Q: Which surface of the target, the nucleotidyltransferase domain-containing protein from Phaeodactylibacter sp., does this 87-residue minibinder cover? These are the starting sequences.
Target: MVTQQTAIKTAKEFVTAIRAKGFNLNKAIVFGSFVRDEQRQWSDIDLALVADEFIGVGYFDSRFFIDIKISDKKYTPIETHTFPTEYFETGDPFIEEIKKTGIEL
Starting binder: MDKKELEKMKESIIEELFKLEEKARKKGDVKLVKFLEIIMLAVESIFYAVLNLGVNIDPEELVKKVLESKNPRKAYEEVVDIILENQ

A model of the two together, with the target as the first chain:
Amino acid sequence: MVTQQTAIKTAKEFVTAIRAKGFNLNKAIVFGSFVRDEQRQWSDIDLALVADEFIGVGYFDSRFFIDIKISDKKYTPIETHTFPTEYFETGDPFIEEIKKTGIEL
Amino acid sequence: MDKKELEKMKESIIEELFKLEEKARKKGDVKLVKFLEIIMLAVESIFYAVLNLGVNIDPEELVKKVLESKNPRKAYEEVVDIILENQ
Repeated sequence: MVTQQTAIKTAKEFVTAIRAKGFNLNKAIVFGSFVRDEQRQWSDIDLALVADEFIGVGYFDSRFFIDIKISDKKYTPIETHTFPTEYFETGDPFIEEIKKTGIEL
Repeated sequence: MDKKELEKMKESIIEELFKLEEKARKKGDVKLVKFLEIIMLAVESIFYAVLNLGVNIDPEELVKKVLESKNPRKAYEEVVDIILENQ
């Protein structure tokens, strides 16, 4: 069963590993629905990642953390959403929802 | 297959998938965009494993499985399993 506490713990471990490589994440925010998921292998953990080095294209931005993401099956449910820092600060309705509802790690 | 050939193969596949994603975005086909993003991540993971981790897997065979899949999330999970089993 994936709980909010488990999702936050897993996301925090993932983010800690990225930062341990020296990659400068300006923000990391867990968001989306944490309504009780039944015990399913495919429950998503929505994770906003904000950095100067990101260009906002997911497959391209993944090069900075793909090694960590594929290193352990516990990270498989993490769905990353990458944003350049400047764009995240400017915002759009999706980003405003993340800021309003998310838990910053 | 050597490193240059593998990189060229990856770039060709990703370029085609990205073109399909751009078309899907223009049509507003959100389901297809999400499908293609997961597929592209699976492809990136396969080539990363071979090129950077030295994992002994056949990237052409795995990519074919990924591209033929009707469940992209399951395809991604299987790619991760295979990479970890062969690391």

A: Mostly a helical stretch from the target's Tyr59 to Thr76, plus acidic residues beside it. Tyr59, Ile66 and Ile70 offer aromatic and greasy surface, Lys69 and Lys73 carry positive charge, and Asp44 and Glu79 carry negative charge. The binder meets them with helices 1, 2 and 4. Every structure and every verdict here is computed, not measured at the bench, so whether any design really binds is unknown.

Q: Take M40V/Y76V first, on the starting design as the baseline. What do the old residues do?

A: In binder helix 2, Met40 lies against the target's Tyr59. In binder helix 4, Tyr76 hydrogen-bonds to the target's Lys69 and rests on its Thr76. With both changed, the modelled interface deteriorates badly, and the starting design remains the baseline. The model no longer places the binder with confidence, so there are no new contacts to read. Valine has no ring to replace that of Tyr76, which may contribute, but the pair cannot be separated.

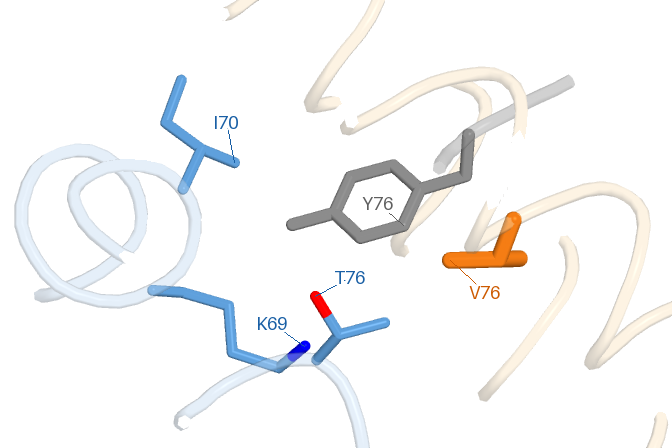
Binder mutation Y76V near target Lys69, Ile70 and Thr76, with the old side chain in gray, the new one in orange and the target's residues in blue. Here and below, any dashes link polar atoms that lie close in one sampled model; some don't hold up in repeat predictions, and the text doesn't count them.

Q: And F18R/L84F? Binder Phe18, in helix 1, sits on the target's Tyr59, while binder Leu84, late in helix 4, covers the target's Ser71, Asp72 and Lys73.

A: This variant is expected to be a weaker binder than the baseline, which stays as it is. Its placement is too uncertain to show what Arg18 or Phe84 would touch. One possible factor is that arginine puts a charge where an aromatic ring had met Tyr59.

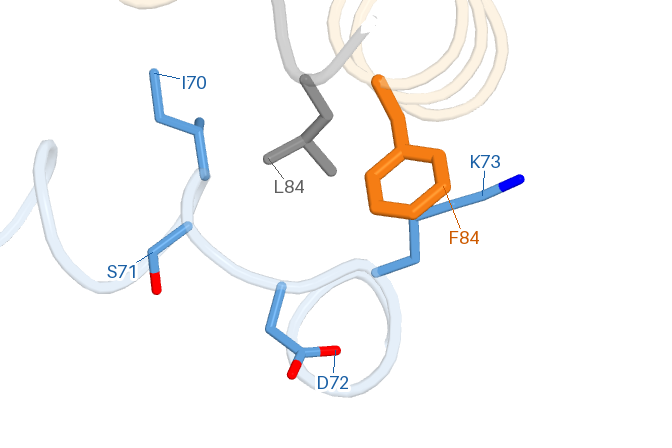
Binder mutation L84F beside target Ile70, Ser71, Asp72 and Lys73.

Q: Next is M40N/R73K, still on the starting design. Met40 contacts the target's Tyr59; what does Arg73 do?

A: Arg73, in binder helix 4, forms salt bridges with the target's Asp44 and Glu79. Predicted binding is essentially unchanged, and the baseline is kept. Asn40 has only a marginal contact with Tyr59, yet Lys73 holds both salt bridges. Keeping the positive charge at 73 probably helps this variant hold level.

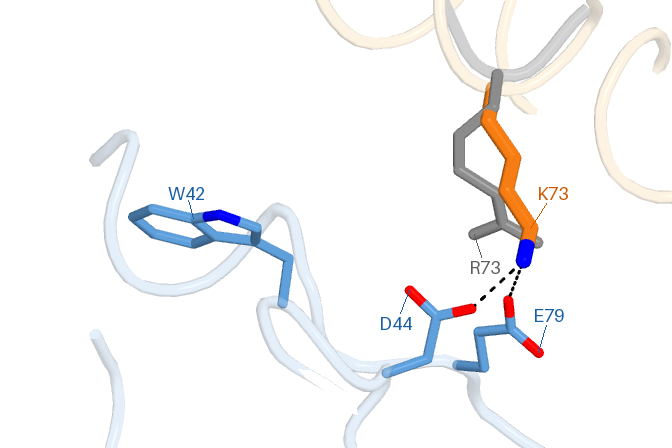
Binder mutation R73K facing target Trp42, Asp44 and Glu79.

Q: What about I14L/F18Y? Both old side chains come from binder helix 1 and lie on the target's Tyr59.

A: The modelled interface improves, so this variant becomes the baseline. Leu14 stays on Tyr59, while Tyr18 touches the target's Val57 as well as Tyr59. Elsewhere, binder Glu44 gains a hydrogen bond to the target's Ser62. Tyrosine keeps an aromatic ring against Tyr59, which may be part of the gain, though the two mutations are not tested apart.

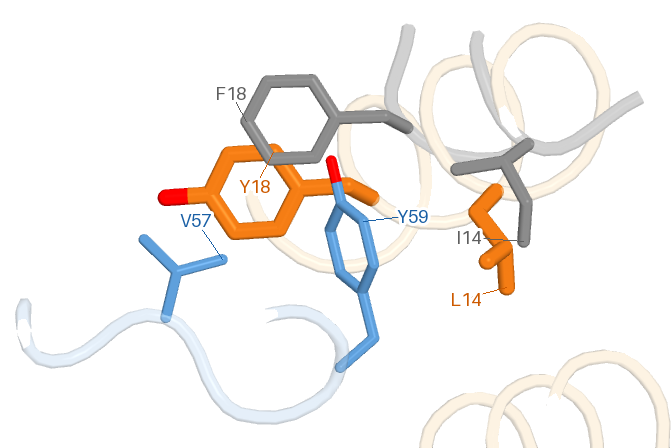
Binder mutations F18Y and I14L around target Val57 and Tyr59.

Q: On that new baseline, consider L14F/K34Y. What is at stake?

A: Leu14 lies on the target's Tyr59, and Lys34, in binder helix 2, makes salt bridges with the target's Asp44 and Glu79. The variant is expected to be a much weaker binder, so the baseline does not move. The binder shifts on the target. Phe14 still meets Tyr59, but Tyr34 now lies against the target's His81, and binder Arg73 pairs with Glu79. The likely cost is the positive charge that tyrosine cannot supply to the acidic residues.

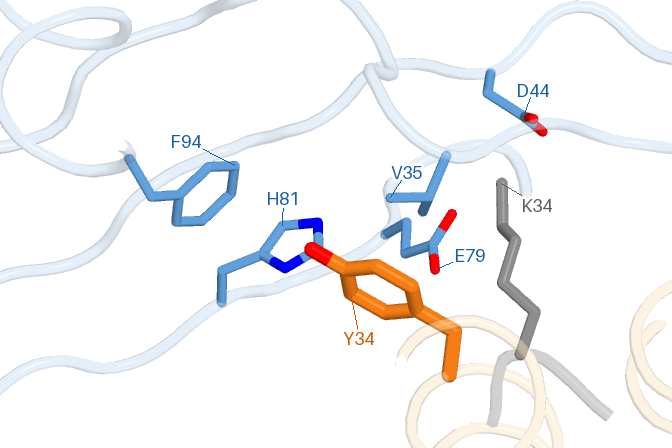
Binder mutation K34Y among target Val35, Asp44, Glu79, His81 and Phe94.

Q: Now K34R/S45A. Lys34 has those two salt bridges; what about Ser45?

A: Ser45, also in binder helix 2, only grazes the target's Ile66 and Ile70. Predicted binding is improved, and both mutations are carried forward in a new baseline. Arg34 forms salt bridges with the target's Asp46 and Glu79, and Ala45 settles on Ile66. Two contacts disappear: binder Glu44's hydrogen bond to Ser62 and binder Tyr48's contact with Ile70. A plausible reading is that position 34 keeps its charge while alanine, less polar than serine, suits the isoleucine.

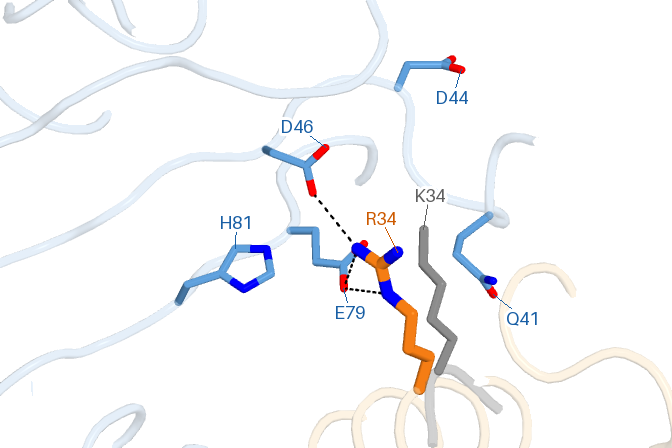
Binder mutation K34R near target Gln41, Asp44, Asp46, Glu79 and His81.

Q: From there, E37D/Y76F? One mutation shortens an acid; the other removes a hydroxyl.

A: Binder Glu37, in helix 2, has a slight contact with the target's Gly58, and Tyr76 hydrogen-bonds to Lys69 and rests on Thr76. Predicted binding is about the same, and the baseline stands. Asp37 has no lasting target contact. Phe76 lies on both Lys69 and Thr76, and binder Val80 reaches Ile70. The retained ring may compensate for the missing hydroxyl.

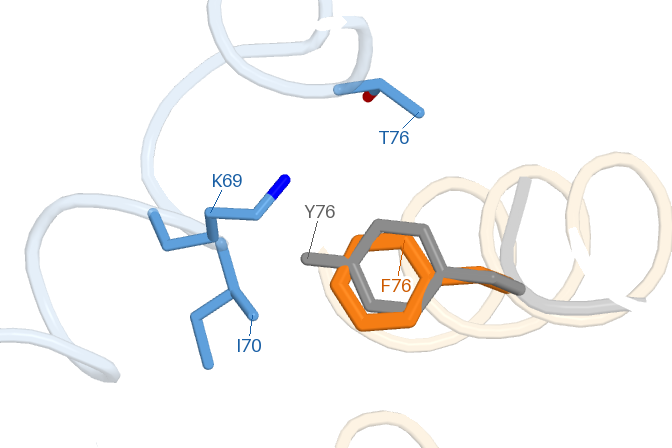
Binder mutation Y76F by target Lys69, Ile70 and Thr76.

Q: How does L41V/A45H fare? Binder Leu41, in helix 2, covers the target's Ile66 and Lys69, and its neighbor Ala45 sits on Ile66.

A: A large loss is predicted, and neither mutation is kept. The binder moves: Val41 merely brushes the target's Gly58 and Tyr59, while His45 contacts Ile66 and Ile70. Binder Ile38 gains Glu79 and Tyr48 gains Ile70, but Tyr18 leaves Tyr59 and Tyr48 leaves Asp67. Histidine is larger and more polar than alanine, which may disturb the fit.

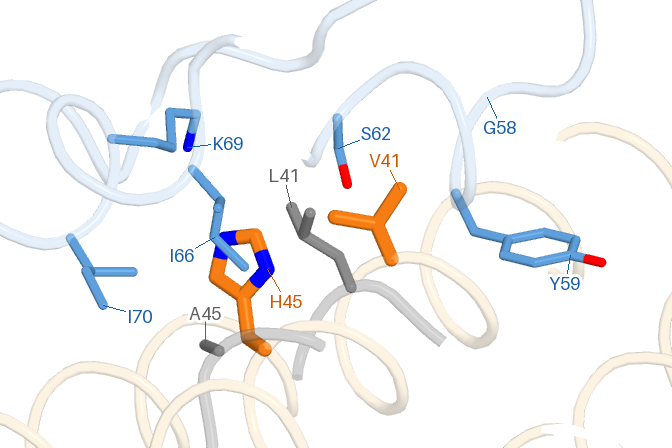
Binder mutations A45H and L41V near target Gly58, Tyr59, Ser62, Ile66, Lys69 and Ile70.

Q: Then L14F/L41A, on the same baseline, where Leu14 touches Tyr59 and Leu41 touches Ile66 and Lys69?

A: The modelled interface deteriorates, and the baseline is retained. Phe14 remains on Tyr59, but Ala41 has no steady target contact. Binder Lys10 gains Tyr59 and Tyr48 gains Ile70, while Met40 loses Tyr59 and Ala45 loses Ile66. Alanine is probably too small to replace leucine's nonpolar contact, though Phe14 may also contribute.

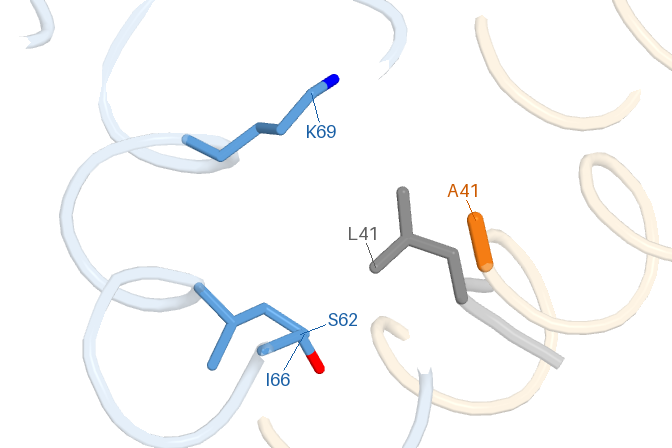
Binder mutation L41A next to target Ser62, Ile66 and Lys69.

Q: What of E44L/R73Q? This one removes a charge at each position.

A: Binder Glu44, in helix 2, lightly touches the target's Tyr59, Ser62, Arg63 and Ile66. Arg73, in this baseline, lies against the target's Trp42. The variant is expected to be a stronger binder and becomes the baseline. Leu44 rests on Ser62 and Ile66, and the Gln73 side chain hydrogen-bonds to the backbone of Thr76. Binder Tyr48 also gains Ile70, Glu77 gains Lys73, and Val80 gains Thr76. Leucine's nonpolar match to Ile66 is a reasonable partial explanation, but the credit cannot be divided.

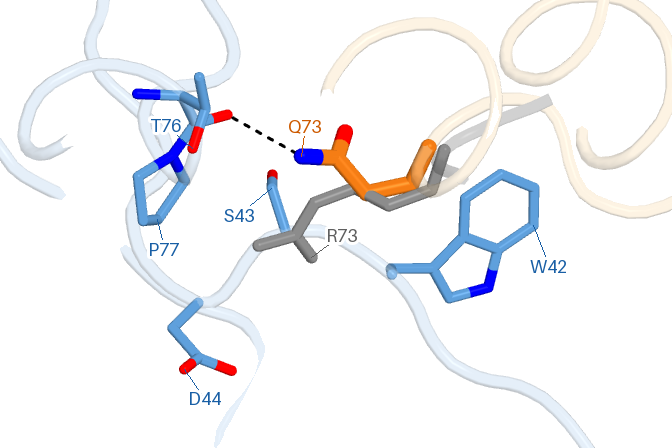
Binder mutation R73Q around target Trp42, Ser43, Asp44, Thr76 and Pro77.

Q: With Leu44 and Gln73 in place, what does E37L/A45V do?

A: Glu37 grazes the target's Gly58 and Tyr59, and Ala45 sits on Ile66. Predicted binding is greatly reduced, leaving the baseline untouched. No reliable placement emerges, so the contacts cannot explain the loss. Valine's extra bulk at 45 is one candidate; Leu37 is not ruled out.

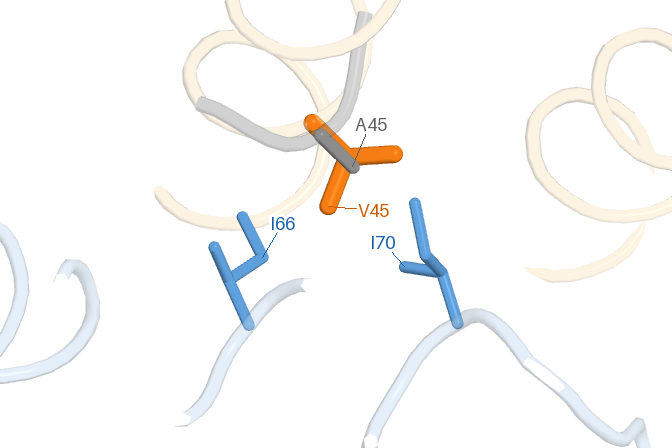
Binder mutation A45V facing target Ile66 and Ile70.

Q: And M40L/E77Y? Met40 is on Tyr59, and binder Glu77, in helix 4, contacts the target's Lys73 and Thr76.

A: It is expected to be a weaker binder, so the baseline remains. Leu40 keeps Tyr59, whereas Tyr77 keeps Thr76 but not Lys73. Also gone are Leu41's contact with Lys69, Tyr48's with Ile70 and Gln73's hydrogen bond to the Thr76 backbone. Tyrosine lacks the negative charge that suits Lys73, a possible share of the loss.

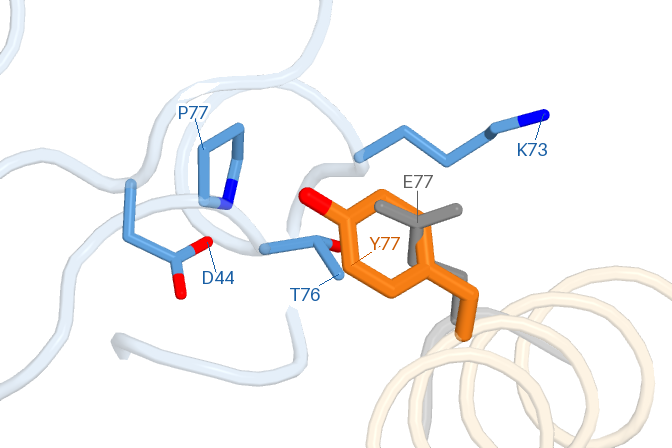
Binder mutation E77Y near target Asp44, Lys73, Thr76 and Pro77.

Q: Consider M40F/L53F, a larger ring at both places. What does Leu53 contact?

A: Leu53, toward the end of binder helix 2, has only a faint contact with the target's Ile70, while Met40 lies on Tyr59. The modelled interface deteriorates sharply, and the baseline holds. Yet Phe40 still covers Tyr59 and Phe53 still just reaches Ile70; the listed loss is Tyr48's contact with Ile70. These contacts do not account for so large a drop.

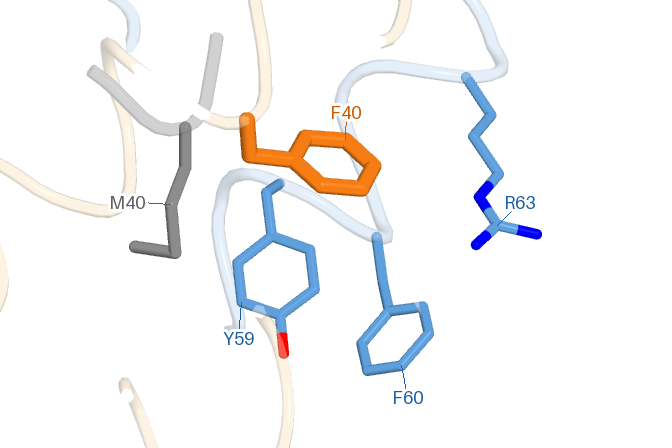
Binder mutation M40F beside target Tyr59, Phe60 and Arg63.

Q: Does K31F/Y76F behave differently? Lys31, in binder helix 2, has no steady target contact, and Tyr76 now rests on Thr76.

A: Predicted binding is unchanged, and so is the baseline. Phe31 also lacks a steady contact, while Phe76 lies on the target's Lys69 and Thr76. Binder Val80 gains Ile70, but Leu41 loses Lys69 and Glu77 loses Thr76. Once more, keeping the ring at 76 may be what matters.

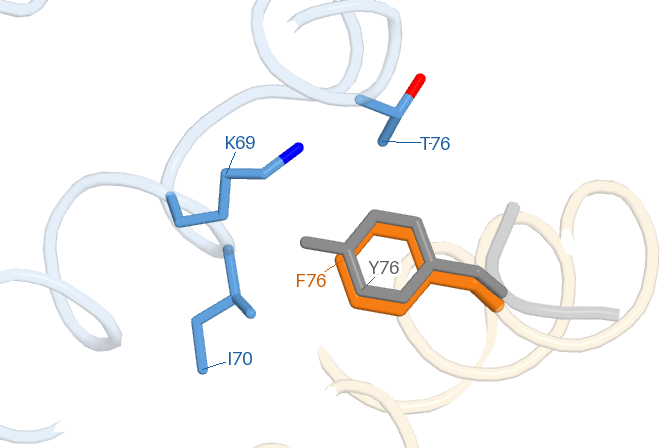
Binder mutation Y76F with target Lys69, Ile70 and Thr76.

Q: Next, R34K/L41M. What does Arg34 do in this baseline?

A: It forms a salt bridge with the target's Glu79 and lies on Trp42, though it is also close to the like-charged Arg40. Leu41 covers the target's Ile66 and Lys69. The variant comes out level with the baseline, which is kept. Lys34 makes salt bridges with Asp44 and Glu79, and Met41 holds Lys69 but not Ile66. Binder Leu84 gains Ser71, while Ala45 loses Ile66. Both replacements preserve the basic character, charged at 34 and nonpolar at 41, which may explain the tie.

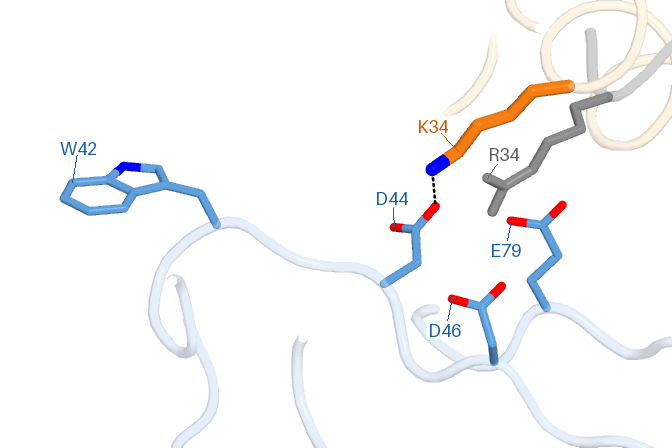
Binder mutation R34K among target Trp42, Asp44, Asp46 and Glu79.

Q: What happens with F35V/A45W? Phe35, in binder helix 2, has no steady target contact, while Ala45 sits on Ile66.

A: The variant is expected to be a far weaker binder, and the baseline is unaffected. Its position on the target cannot be modelled with confidence. Tryptophan is much larger than alanine and may not fit beside Ile66, but F35V could also matter.

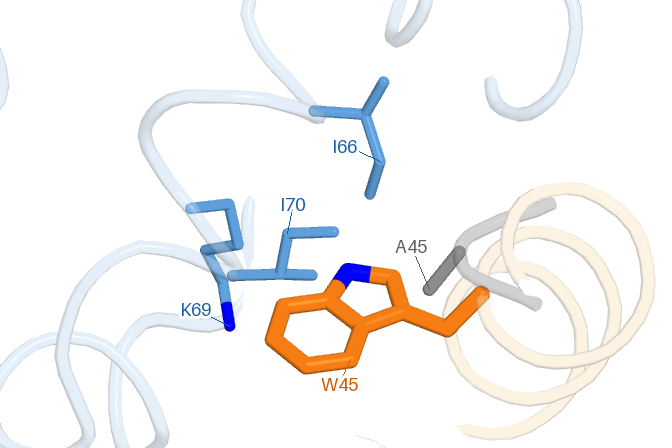
Binder mutation A45W near target Ile66, Lys69 and Ile70.

Q: And Q73M/E77D, in binder helix 4? Gln73 hydrogen-bonds to the Thr76 backbone, and Glu77 touches Lys73 and Thr76.

A: No real change is predicted, so the baseline is retained. Met73 only skims the target's Trp42, Asp44 and Thr76. Asp77 forms a salt bridge with Lys73 and still meets Thr76. Three contacts go: Tyr48 with Ile70, Val80 with Thr76, and Leu84 with Asp72. The negative charge kept at 77 may offset some of that.

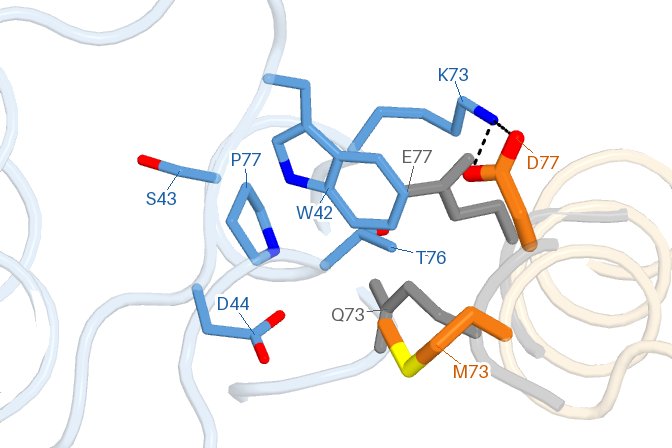
Binder mutations E77D and Q73M around target Trp42, Ser43, Asp44, Lys73, Thr76 and Pro77.

Q: How about R34M/L44I? Arg34 has its salt bridge to Glu79 and its contact with Trp42; Leu44 lies on Ser62 and Ile66.

A: Predicted binding is strongly reduced, and the baseline stays. Met34 lies against the target's Arg40, and Ile44 contacts Tyr59 and Ile66. Ala45 loses Ile66, and Leu84 loses Asp72. Methionine cannot form the salt bridge to Glu79, a likely contributor.

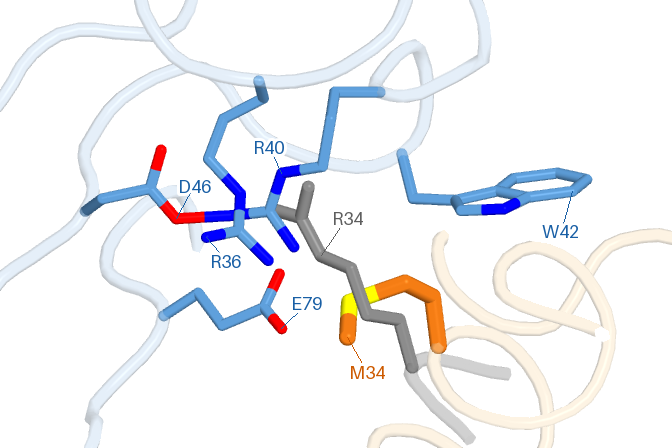
Binder mutation R34M near target Arg36, Arg40, Trp42, Asp46 and Glu79.

Q: Finally, R34K/Y48L? Tyr48, in binder helix 2, covers the target's Ile66, Asp67 and Ile70.

A: This variant is expected to be a weaker binder, and the baseline is not replaced. Leu48 touches the same three residues, but Lys34 scarcely reaches Glu79. Val80 gains Ile70 and Leu84 trades Asp72 for Ser71, while Glu77 loses Lys73. The weakened charge pairing at 34 may contribute, as may the lost ring at 48.

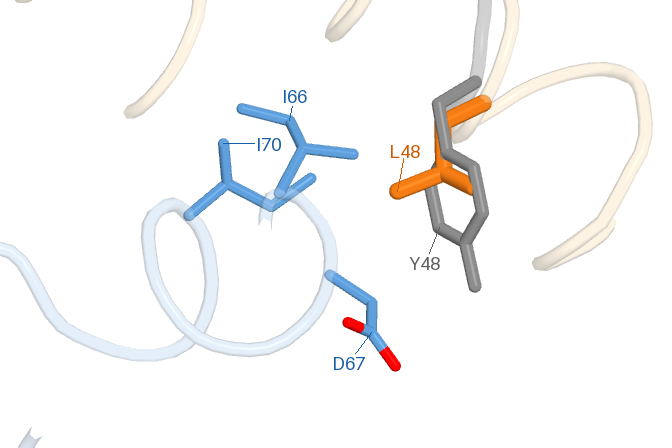
Binder mutation Y48L against target Ile66, Asp67 and Ile70.

Q: Which design is best overall?

A: The one that introduced E44L/R73Q. It carries I14L, F18Y, K34R, E44L, S45A and R73Q, and is predicted to be a far stronger binder than the starting design.
Final binder: MDKKELEKMKESILEELYKLEEKARKKGDVKLVRFLEIIMLAVLAIFYAVLNLGVNIDPEELVKKVLESKNPQKAYEEVVDIILENQ

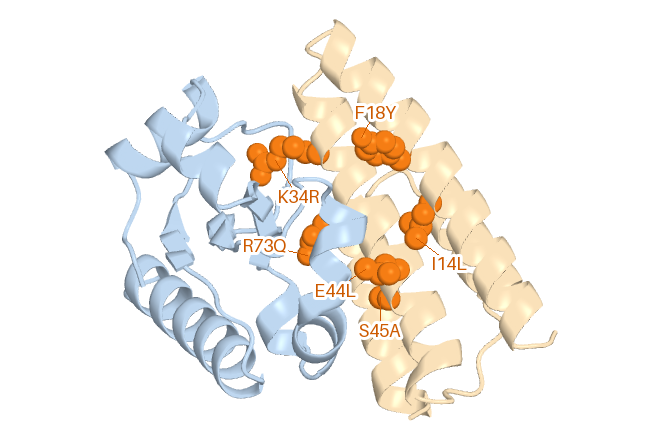
The whole final complex, with the target in pale blue, the binder in pale orange and the side chains that differ from the start as orange spheres.

Q: So what does this target want from a binder?

A: The predictions favor a nonpolar and aromatic face on helices 1 and 2, with charges placed around it. Against Tyr59, leucine at 14 and tyrosine at 18 belong to the best design; arginine at 18 appears only in a weaker variant. Position 40 is harder to read: asparagine is tolerated in one pairing, while valine, leucine and phenylalanine all appear in losing pairs.

Around Ile66 and Ile70, leucine at 44 and a small alanine at 45 are favored. Histidine, valine and tryptophan at 45 each accompany a large predicted loss, though never alone. At 41, leucine or methionine looks safer than valine or alanine. Tyrosine is the better-supported choice at 48.

Position 34 calls for a positive charge facing Glu79 and the nearby aspartates. Both uncharged replacements come with large losses, while lysine in place of arginine gives mixed results. At 76, keep an aromatic ring, since phenylalanine matches tyrosine twice. At 77, an acid suits Lys73, and binder Asp81 pairs with the same lysine, though it is never varied. Position 73 is tolerant: lysine matches arginine, and methionine matches glutamine.

The main things to avoid are bulk at 45 and loss of charge at 34. Because every variant changes two residues, these remain predicted tendencies, not isolated effects.